Target, a metal-dependent transcriptional regulator from Halobacteriaceae (possibly one domain of it): MDAHHYLRAVYRLTDDPEERVGTGALADAVERSPAATTGAVQRLEARGLLDYEPYQGVRLTADGRERAAALHEEYETLRRFLDGVLHIDDPDEEAAALLGVVSADVLQRLDETVIPPPDDSPERPPGQRD

Starting design, a 71-residue minibinder: SRARDRALLRRLDDEYNKMRWMRRSLAEDDDDDDDDPEARERRKRRKRARMRRLIRIHGRLQRYLRFALLQ

The two are predicted to dock like this:
């Protein structure tokens, strides 16, 4: 769960894959202490997903960027479903929390499906759509 | 394929049960790096409430896919 959060944060903080993100900016983005952030960055560097330079910051490796791009697509699938199908009040926050809990296979099938919202209320007769 | 869709729904059920197990763990074992008992209780309540929302949303997702894939 924490790995998904950090990888997505680095991915979102810059469009340039060569540009480094400062650990302070990353800590702010993930809402964690600087110590927790540095620890997570070091663990992800050990996994080959981040490239960390203590004075210059963090960037995604090629593997890390591939993983972060996939996570971004999964997040967007969740967000669109939560917003457009379930009408959740805070779809951005809930999609981020569900990322890594809902498997990629499920999210791929969800993205392939055009289905009307579940009808557990009789107030909307024209909710019948393919 | 129906076999693929049934396997997917089984995976959703496993994920749902895993989240319910995690909620039980959060309710019973909350780390404390703050010595304020009231702040700790507020964090514990917030974590539980958040997990309940996530379980409900996952259940709605599960119901949605079950309806769409097995109709």

The site is mostly helical. Target Phe81, Val85, Leu86, Leu98, Val101, Val106 and Leu110 form a hydrophobic surface, with charged Glu93, Glu94, Asp105 and Arg109 nearby. Helix 1 of the binder lies along the target stretch from Val101 to Arg109, and helix 2 covers much of the remainder. All structures here, and the effects of every change, are inferred from computer predictions rather than measured. Each candidate is made from the best design so far, called the parent, and compared with it.

The first candidate makes Tyr64Val and Leu65Trp on helix 2, where Tyr64 rests on target Phe81 and Val85, and Leu65 on Leu110. Effect on target binding: probable severe impairment. The binder can no longer be placed with confidence, and both changes are dropped. Valine may leave hydrophobic surface uncovered, or tryptophan may not fit.

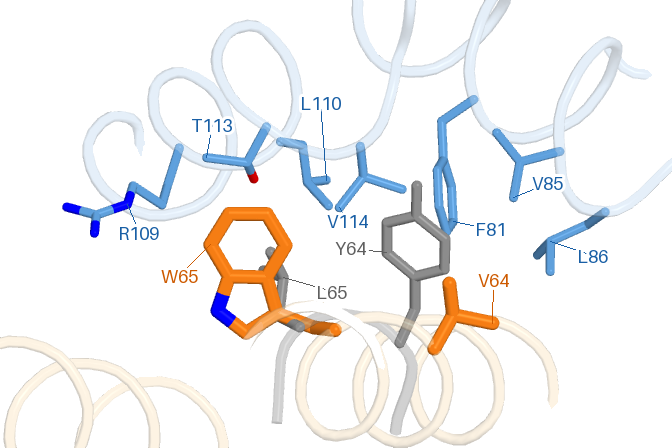
Tyr64Val and Leu65Trp near target Phe81, Val85 and Leu110, with old side chains gray, new ones orange and target residues blue. Throughout, dashed lines are the polar contacts of just the one model drawn; some don't hold up in repeat predictions, and the text doesn't count them.

On helix 1, Asp5Tyr and Leu12Ser replace a salt bridge to target Arg109 and a hydrophobic contact with Val106. This variant is expected to bind far less tightly than the parent. No reliable complex emerges. Tyrosine lacks the charge and serine the nonpolar bulk of the residues they replace, so either could be responsible. The parent stays.

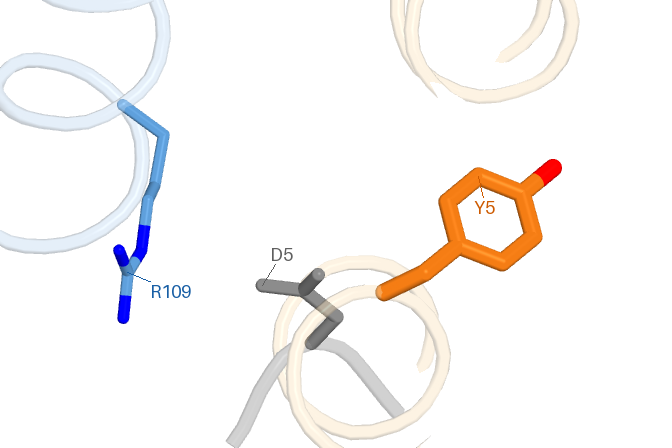
Asp5Tyr beside target Arg109.

Leu8Val and Arg11Ser shorten two helix 1 side chains. Leu8 touches target Asp105, Val106 and Arg109, and Arg11 forms a salt bridge with Asp105. With both changes in place, predicted binding is much stronger, and this candidate becomes the parent. Val8 keeps Val106 and Arg109 but leaves Asp105, to which Ser11 makes a hydrogen bond. Smaller residues may let the helix sit more comfortably, though the two contributions cannot be separated.

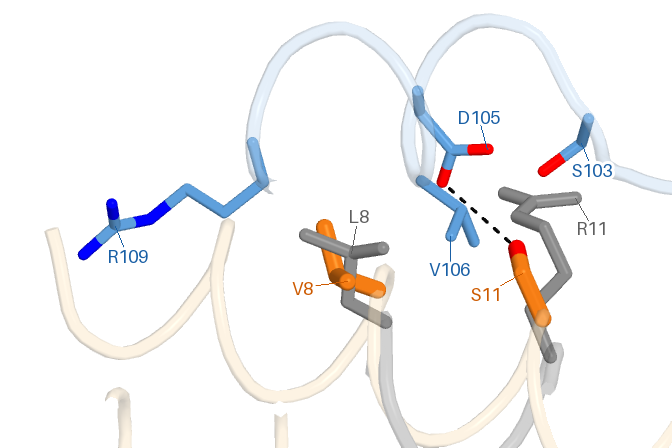
Leu8Val and Arg11Ser with target Ser103, Asp105, Val106 and Arg109.

Next come Arg4Val and Glu15Asn on helix 1. Arg4 pairs with target Glu112, close to the like-charged Arg109. Glu15 touches target Val102 and hydrogen-bonds to the backbone and side chain of Ser103, close to the like-charged Asp105. Effect on binding: probable large impairment. Val4 has no stable partner, and Asn15 shifts to target Val101, touching it and bonding to its backbone. Binder Ser11 also loses Asp105, and binder Leu69 loses Arg109. These losses seem to outweigh any relief of repulsion, and neither change is kept.

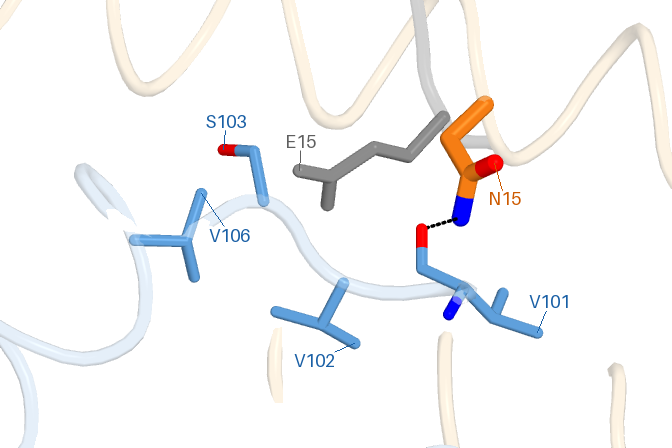
Glu15Asn with target Val101, Val102, Ser103 and Val106.

Leu61Ile and Ala68Val alter helix 2, where Leu61 lies against target Phe81 and Leu110, and Ala68 against Thr113. The variant is expected to bind about as well as the parent. Both new residues keep those partners, and binder Tyr64 adds packing and a hydrogen bond with target Thr113. Similar hydrophobic residues appear tolerated, but the added contacts bring no clear benefit, so the parent stands.

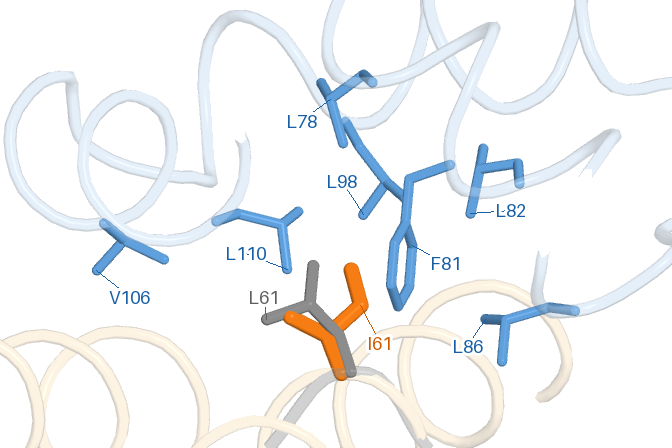
Leu61Ile among target Phe81, Leu82, Leu98 and Leu110.

Arg50Asp and Leu65Phe, also on helix 2, replace a salt bridge to target Glu93 and a contact with Leu110. With these in place, modelled binding is much weaker. Asp50 makes no lasting contact, while Phe65 reaches target Arg109 as well as Leu110, and binder Tyr64 gains Thr113. An acid near target Glu93 and Glu94 may be repelled, or the ring may crowd its neighbors. The pair is discarded.

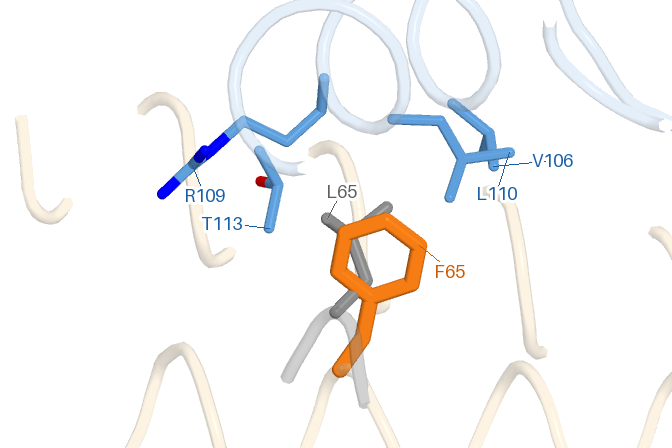
Leu65Phe with target Val106, Arg109, Leu110 and Thr113.

Leu61Ile returns, now with Leu69Ile near the end of helix 2. Leu61 contacts target Phe81 and Leu110, and Leu69 contacts Arg109. Effect on binding: a probable wash. Ile61 retains only Phe81, and Ile69 just grazes Arg109, which suggests some latitude in the exact shape of these side chains. The parent is unchanged.

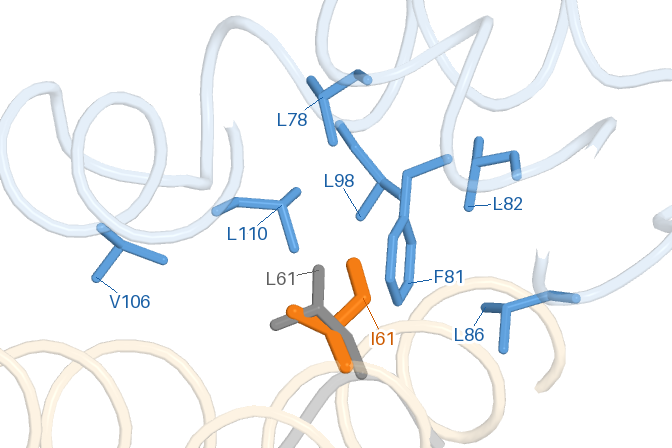
Leu61Ile with target Leu78, Phe81, Val106 and Leu110.

Val8Trp and Ser11Trp put large rings where Val8 meets target Val106 and Arg109 and Ser11 bonds to Asp105. The variant is predicted to bind far less tightly than the parent. Its position on the target is uncertain, and it is set aside. This face of helix 1 probably lacks room for two tryptophans.

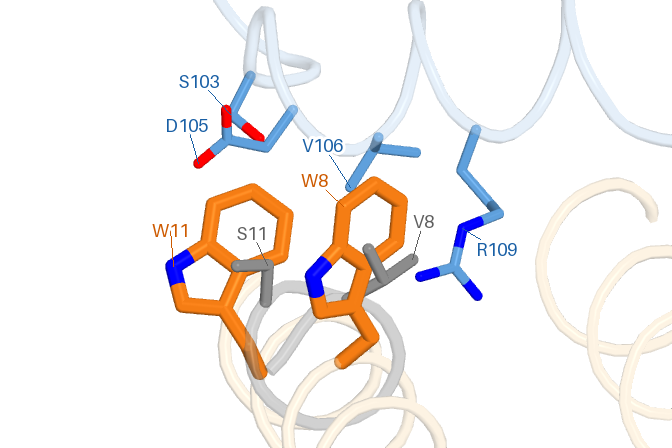
Val8Trp and Ser11Trp with target Ser103, Asp105, Val106 and Arg109.

Arg60Gln and Leu61Phe change neighbors on helix 2. Arg60 leans on target Leu86 and hydrogen-bonds to its backbone, while Leu61 touches Phe81 and Leu110. With both in place, predicted binding is weaker, so the parent remains. Gln60 keeps the packing without the hydrogen bond, and Phe61 adds target Leu78, Leu82, Leu98 and Val102. Binder Glu15 gains packing against Ser103, but binder Ile57 loses Ile88. The ring may displace the helix even as it touches more residues, and the missing bond could contribute.

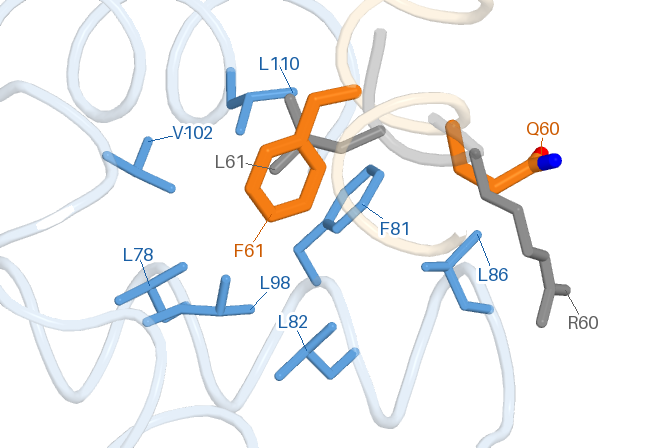
Arg60Gln and Leu61Phe with target Phe81, Leu82, Leu86, Leu98 and Leu110.

Ile57Asn and Leu65Ala act on helix 2, where Ile57 sits against target Ile88 and Glu94, and Leu65 against Leu110. Effect on binding: probable severe impairment. The prediction settles on no dependable arrangement, and the candidate is dropped. Lost hydrophobic packing is a likely cause, since one residue becomes polar and the other shrinks to a methyl group.

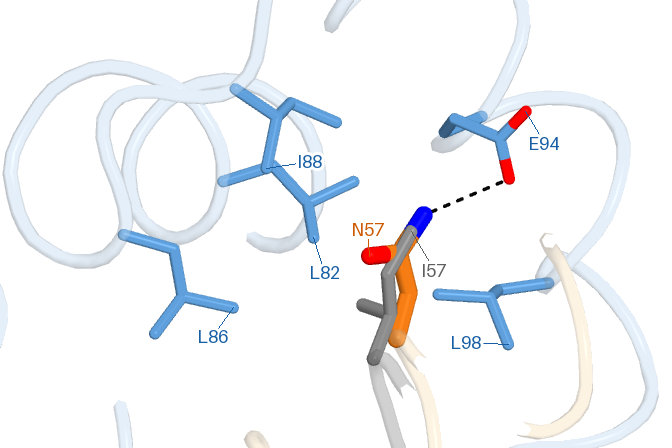
Ile57Asn with target Leu86, Ile88, Glu94 and Leu98.

Ala7Lys and Tyr64Phe involve both helices. Ala7 only brushes target Asp105, while Tyr64 covers Phe81, Val85, Leu110 and Val114. Predicted binding roughly matches that of the parent, which is retained. Lys7 forms a salt bridge with Asp105, and Phe64 keeps the tyrosine's partners and adds Thr113. The ring at 64 seems to matter more than its hydroxyl, and the new bridge may barely repay the cost of shedding water.

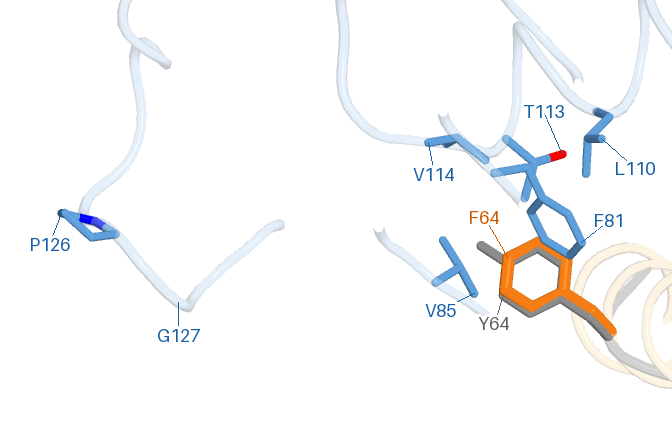
Tyr64Phe with target Phe81, Val85, Leu110, Thr113 and Val114.

Arg60Phe and Phe67Val follow on helix 2. Arg60 has its packing and backbone bond with target Leu86, and Phe67 has no regular partner. With these in place, computed binding is about the same, and neither is adopted. Phe60 touches Leu86 without the bond, and Val67 stays unengaged. Binder Leu61 gains target Val102 as binder Ile57 loses Ile88. The bond to Leu86 thus appears dispensable, at least in this combination.

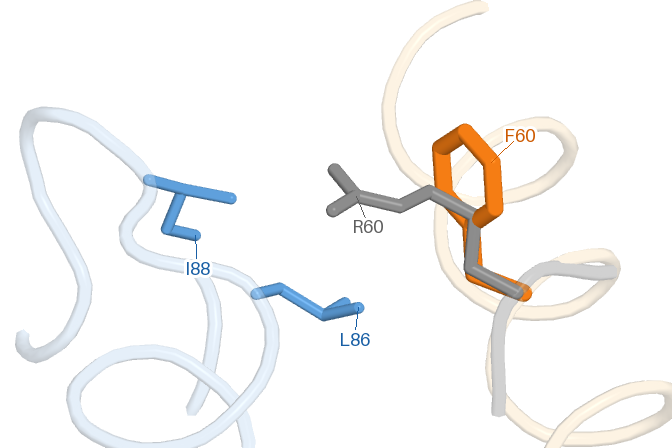
Arg60Phe beside target Leu86 and Ile88.

Asp31Gly changes a binder loop residue with no persistent target contact, and Arg50His replaces the salt bridge to target Glu93. Effect on binding: probable improvement, and both pass into the new parent. His50 hydrogen-bonds to target Glu94, binder Leu61 gains Val102, and Gly31 remains unengaged. Histidine may fit this acidic patch better, but glycine could also help indirectly, by relaxing the loop or removing a negative charge.

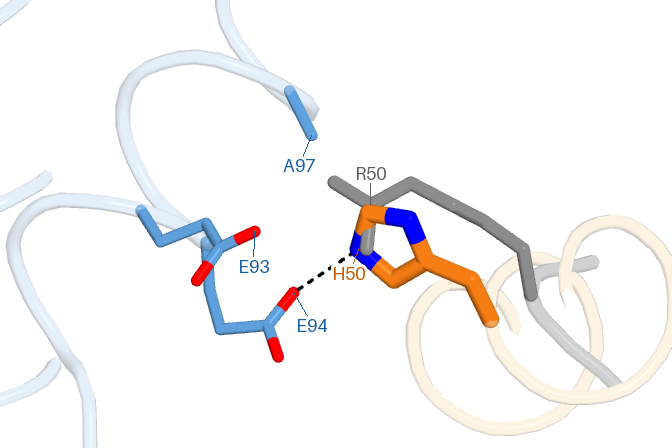
Arg50His with target Glu93, Glu94 and Ala97.

Glu15Asp and Leu54Val each remove one carbon. Glu15 touches target Val101 and Val102 and bonds to Ser103, while Leu54, on helix 2, meets Ala97 and Leu98. The variant is expected to bind less tightly than the parent and is not kept. Asp15 preserves the Ser103 bonds but trades packing against Val101 for Ser103. Val54 loses Ala97, and binder Leu61 loses Val102. Reach seems to matter at one or both positions.

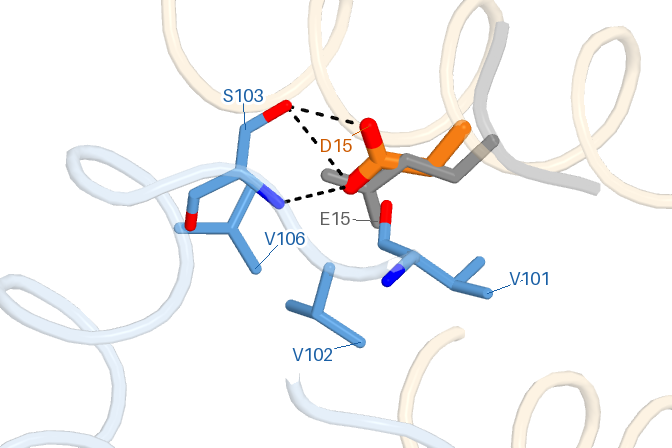
Glu15Asp with target Val101, Val102, Ser103 and Val106.

Asp5Arg is combined with Leu61Ile. Asp5 pairs with target Arg109, and Leu61 now touches Phe81, Val102 and Leu110. With both in place, predicted binding is much weaker, and the parent stays. Arg5 finds no partner and Ile61 lacks Val102. Binder Val8 and Leu12 both leave target Val106, while binder Glu15 gains packing against Ser103 and Val106. Since Leu61Ile appears tolerated in earlier candidates, repulsion between Arg5 and Arg109 is the likelier cause, though it is not tested alone.

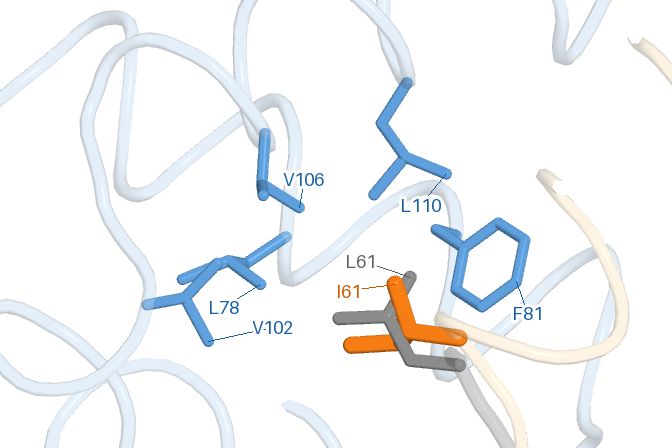
Leu61Ile with target Phe81, Val102, Val106 and Leu110.

Arg4Glu reverses the charge that pairs with target Glu112 near Arg109, and Ser11Arg restores the starting residue where serine bonds to Asp105. Effect on binding: probable impairment, so neither carries forward. Glu4 makes no consistent contact, whereas Arg11 forms a salt bridge with Asp105 and lies against it, Ser103 and Val106. The cost may come from the lost Glu112 bridge, renewed bulk at 11, or both.

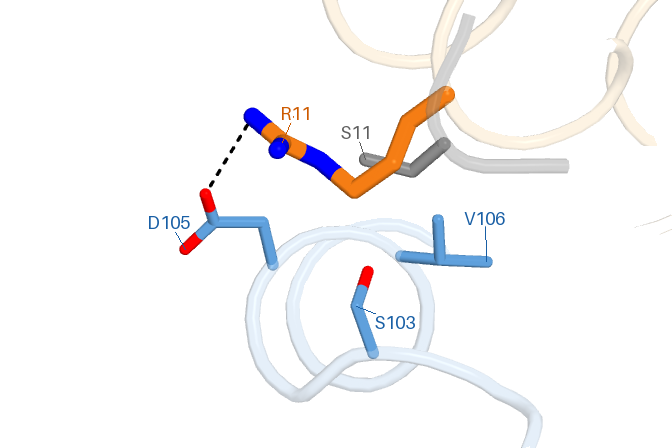
Ser11Arg with target Ser103, Asp105 and Val106.

Arg4Lys and Ser11Phe revisit the same links to target Glu112 and Asp105. This variant is predicted to bind far less tightly than the parent. It yields no trustworthy placement and is dropped. Lysine preserves the charge, so suspicion falls more on phenylalanine, whose bulky side chain cannot replace serine's hydrogen bond, but there are no contacts to confirm this.

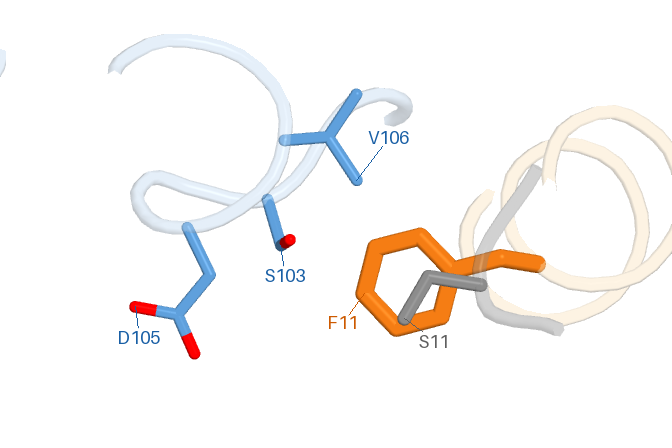
Ser11Phe with target Ser103, Asp105 and Val106.

The best design overall carries Leu8Val, Arg11Ser, Asp31Gly and Arg50His. Its interface is confidently modelled, and it is predicted to bind much better than the starting design.

Final sequence: SRARDRAVLRSLDDEYNKMRWMRRSLAEDDGDDDDDPEARERRKRRKRAHMRRLIRIHGRLQRYLRFALLQ

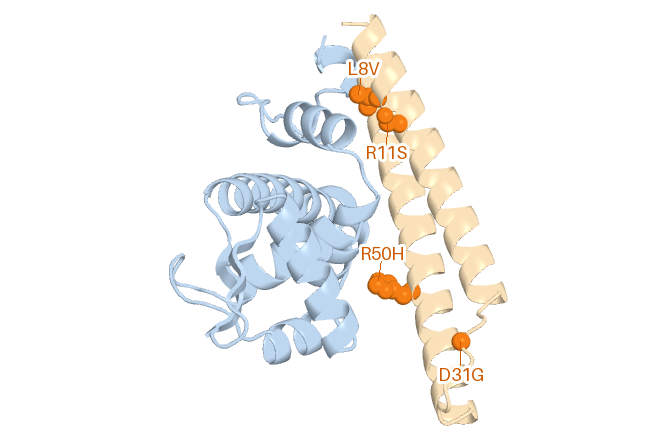
The whole final complex, with the target pale blue, the binder pale orange and side chains that differ from the start as orange spheres.

The predictions favor a binder whose helix 2 covers the target's hydrophobic surface with medium-sized nonpolar residues: Leu54 on target Ala97 and Leu98, Ile57 on Ile88, Leu61 on Phe81, Val102 and Leu110, and Leu65 on Leu110. An aromatic ring at 64, tyrosine or phenylalanine, completes the cover, and positions 60 and 69 allow some variation. Binder His50 and Arg53 supply a hydrogen bond and a salt bridge to target Glu94.

On helix 1 they favor compact Val8 and Ser11 facing target Val106 and Asp105, with Leu12 on Val106 and Met19 on Val101. Polar links accompany this packing: binder Arg4 to target Glu112, Asp5 to Arg109, and the long Glu15 to Ser103.

Because the changes come in pairs, the cautions are inferences. The predictions argue against large rings at 8, 11, 61 and 65, small or polar replacements for the hydrophobic residues, shorter side chains at 15, and charge reversals at 4, 5 and 50. Across these candidates, matching size and charge to the site appears to count for more than adding contacts.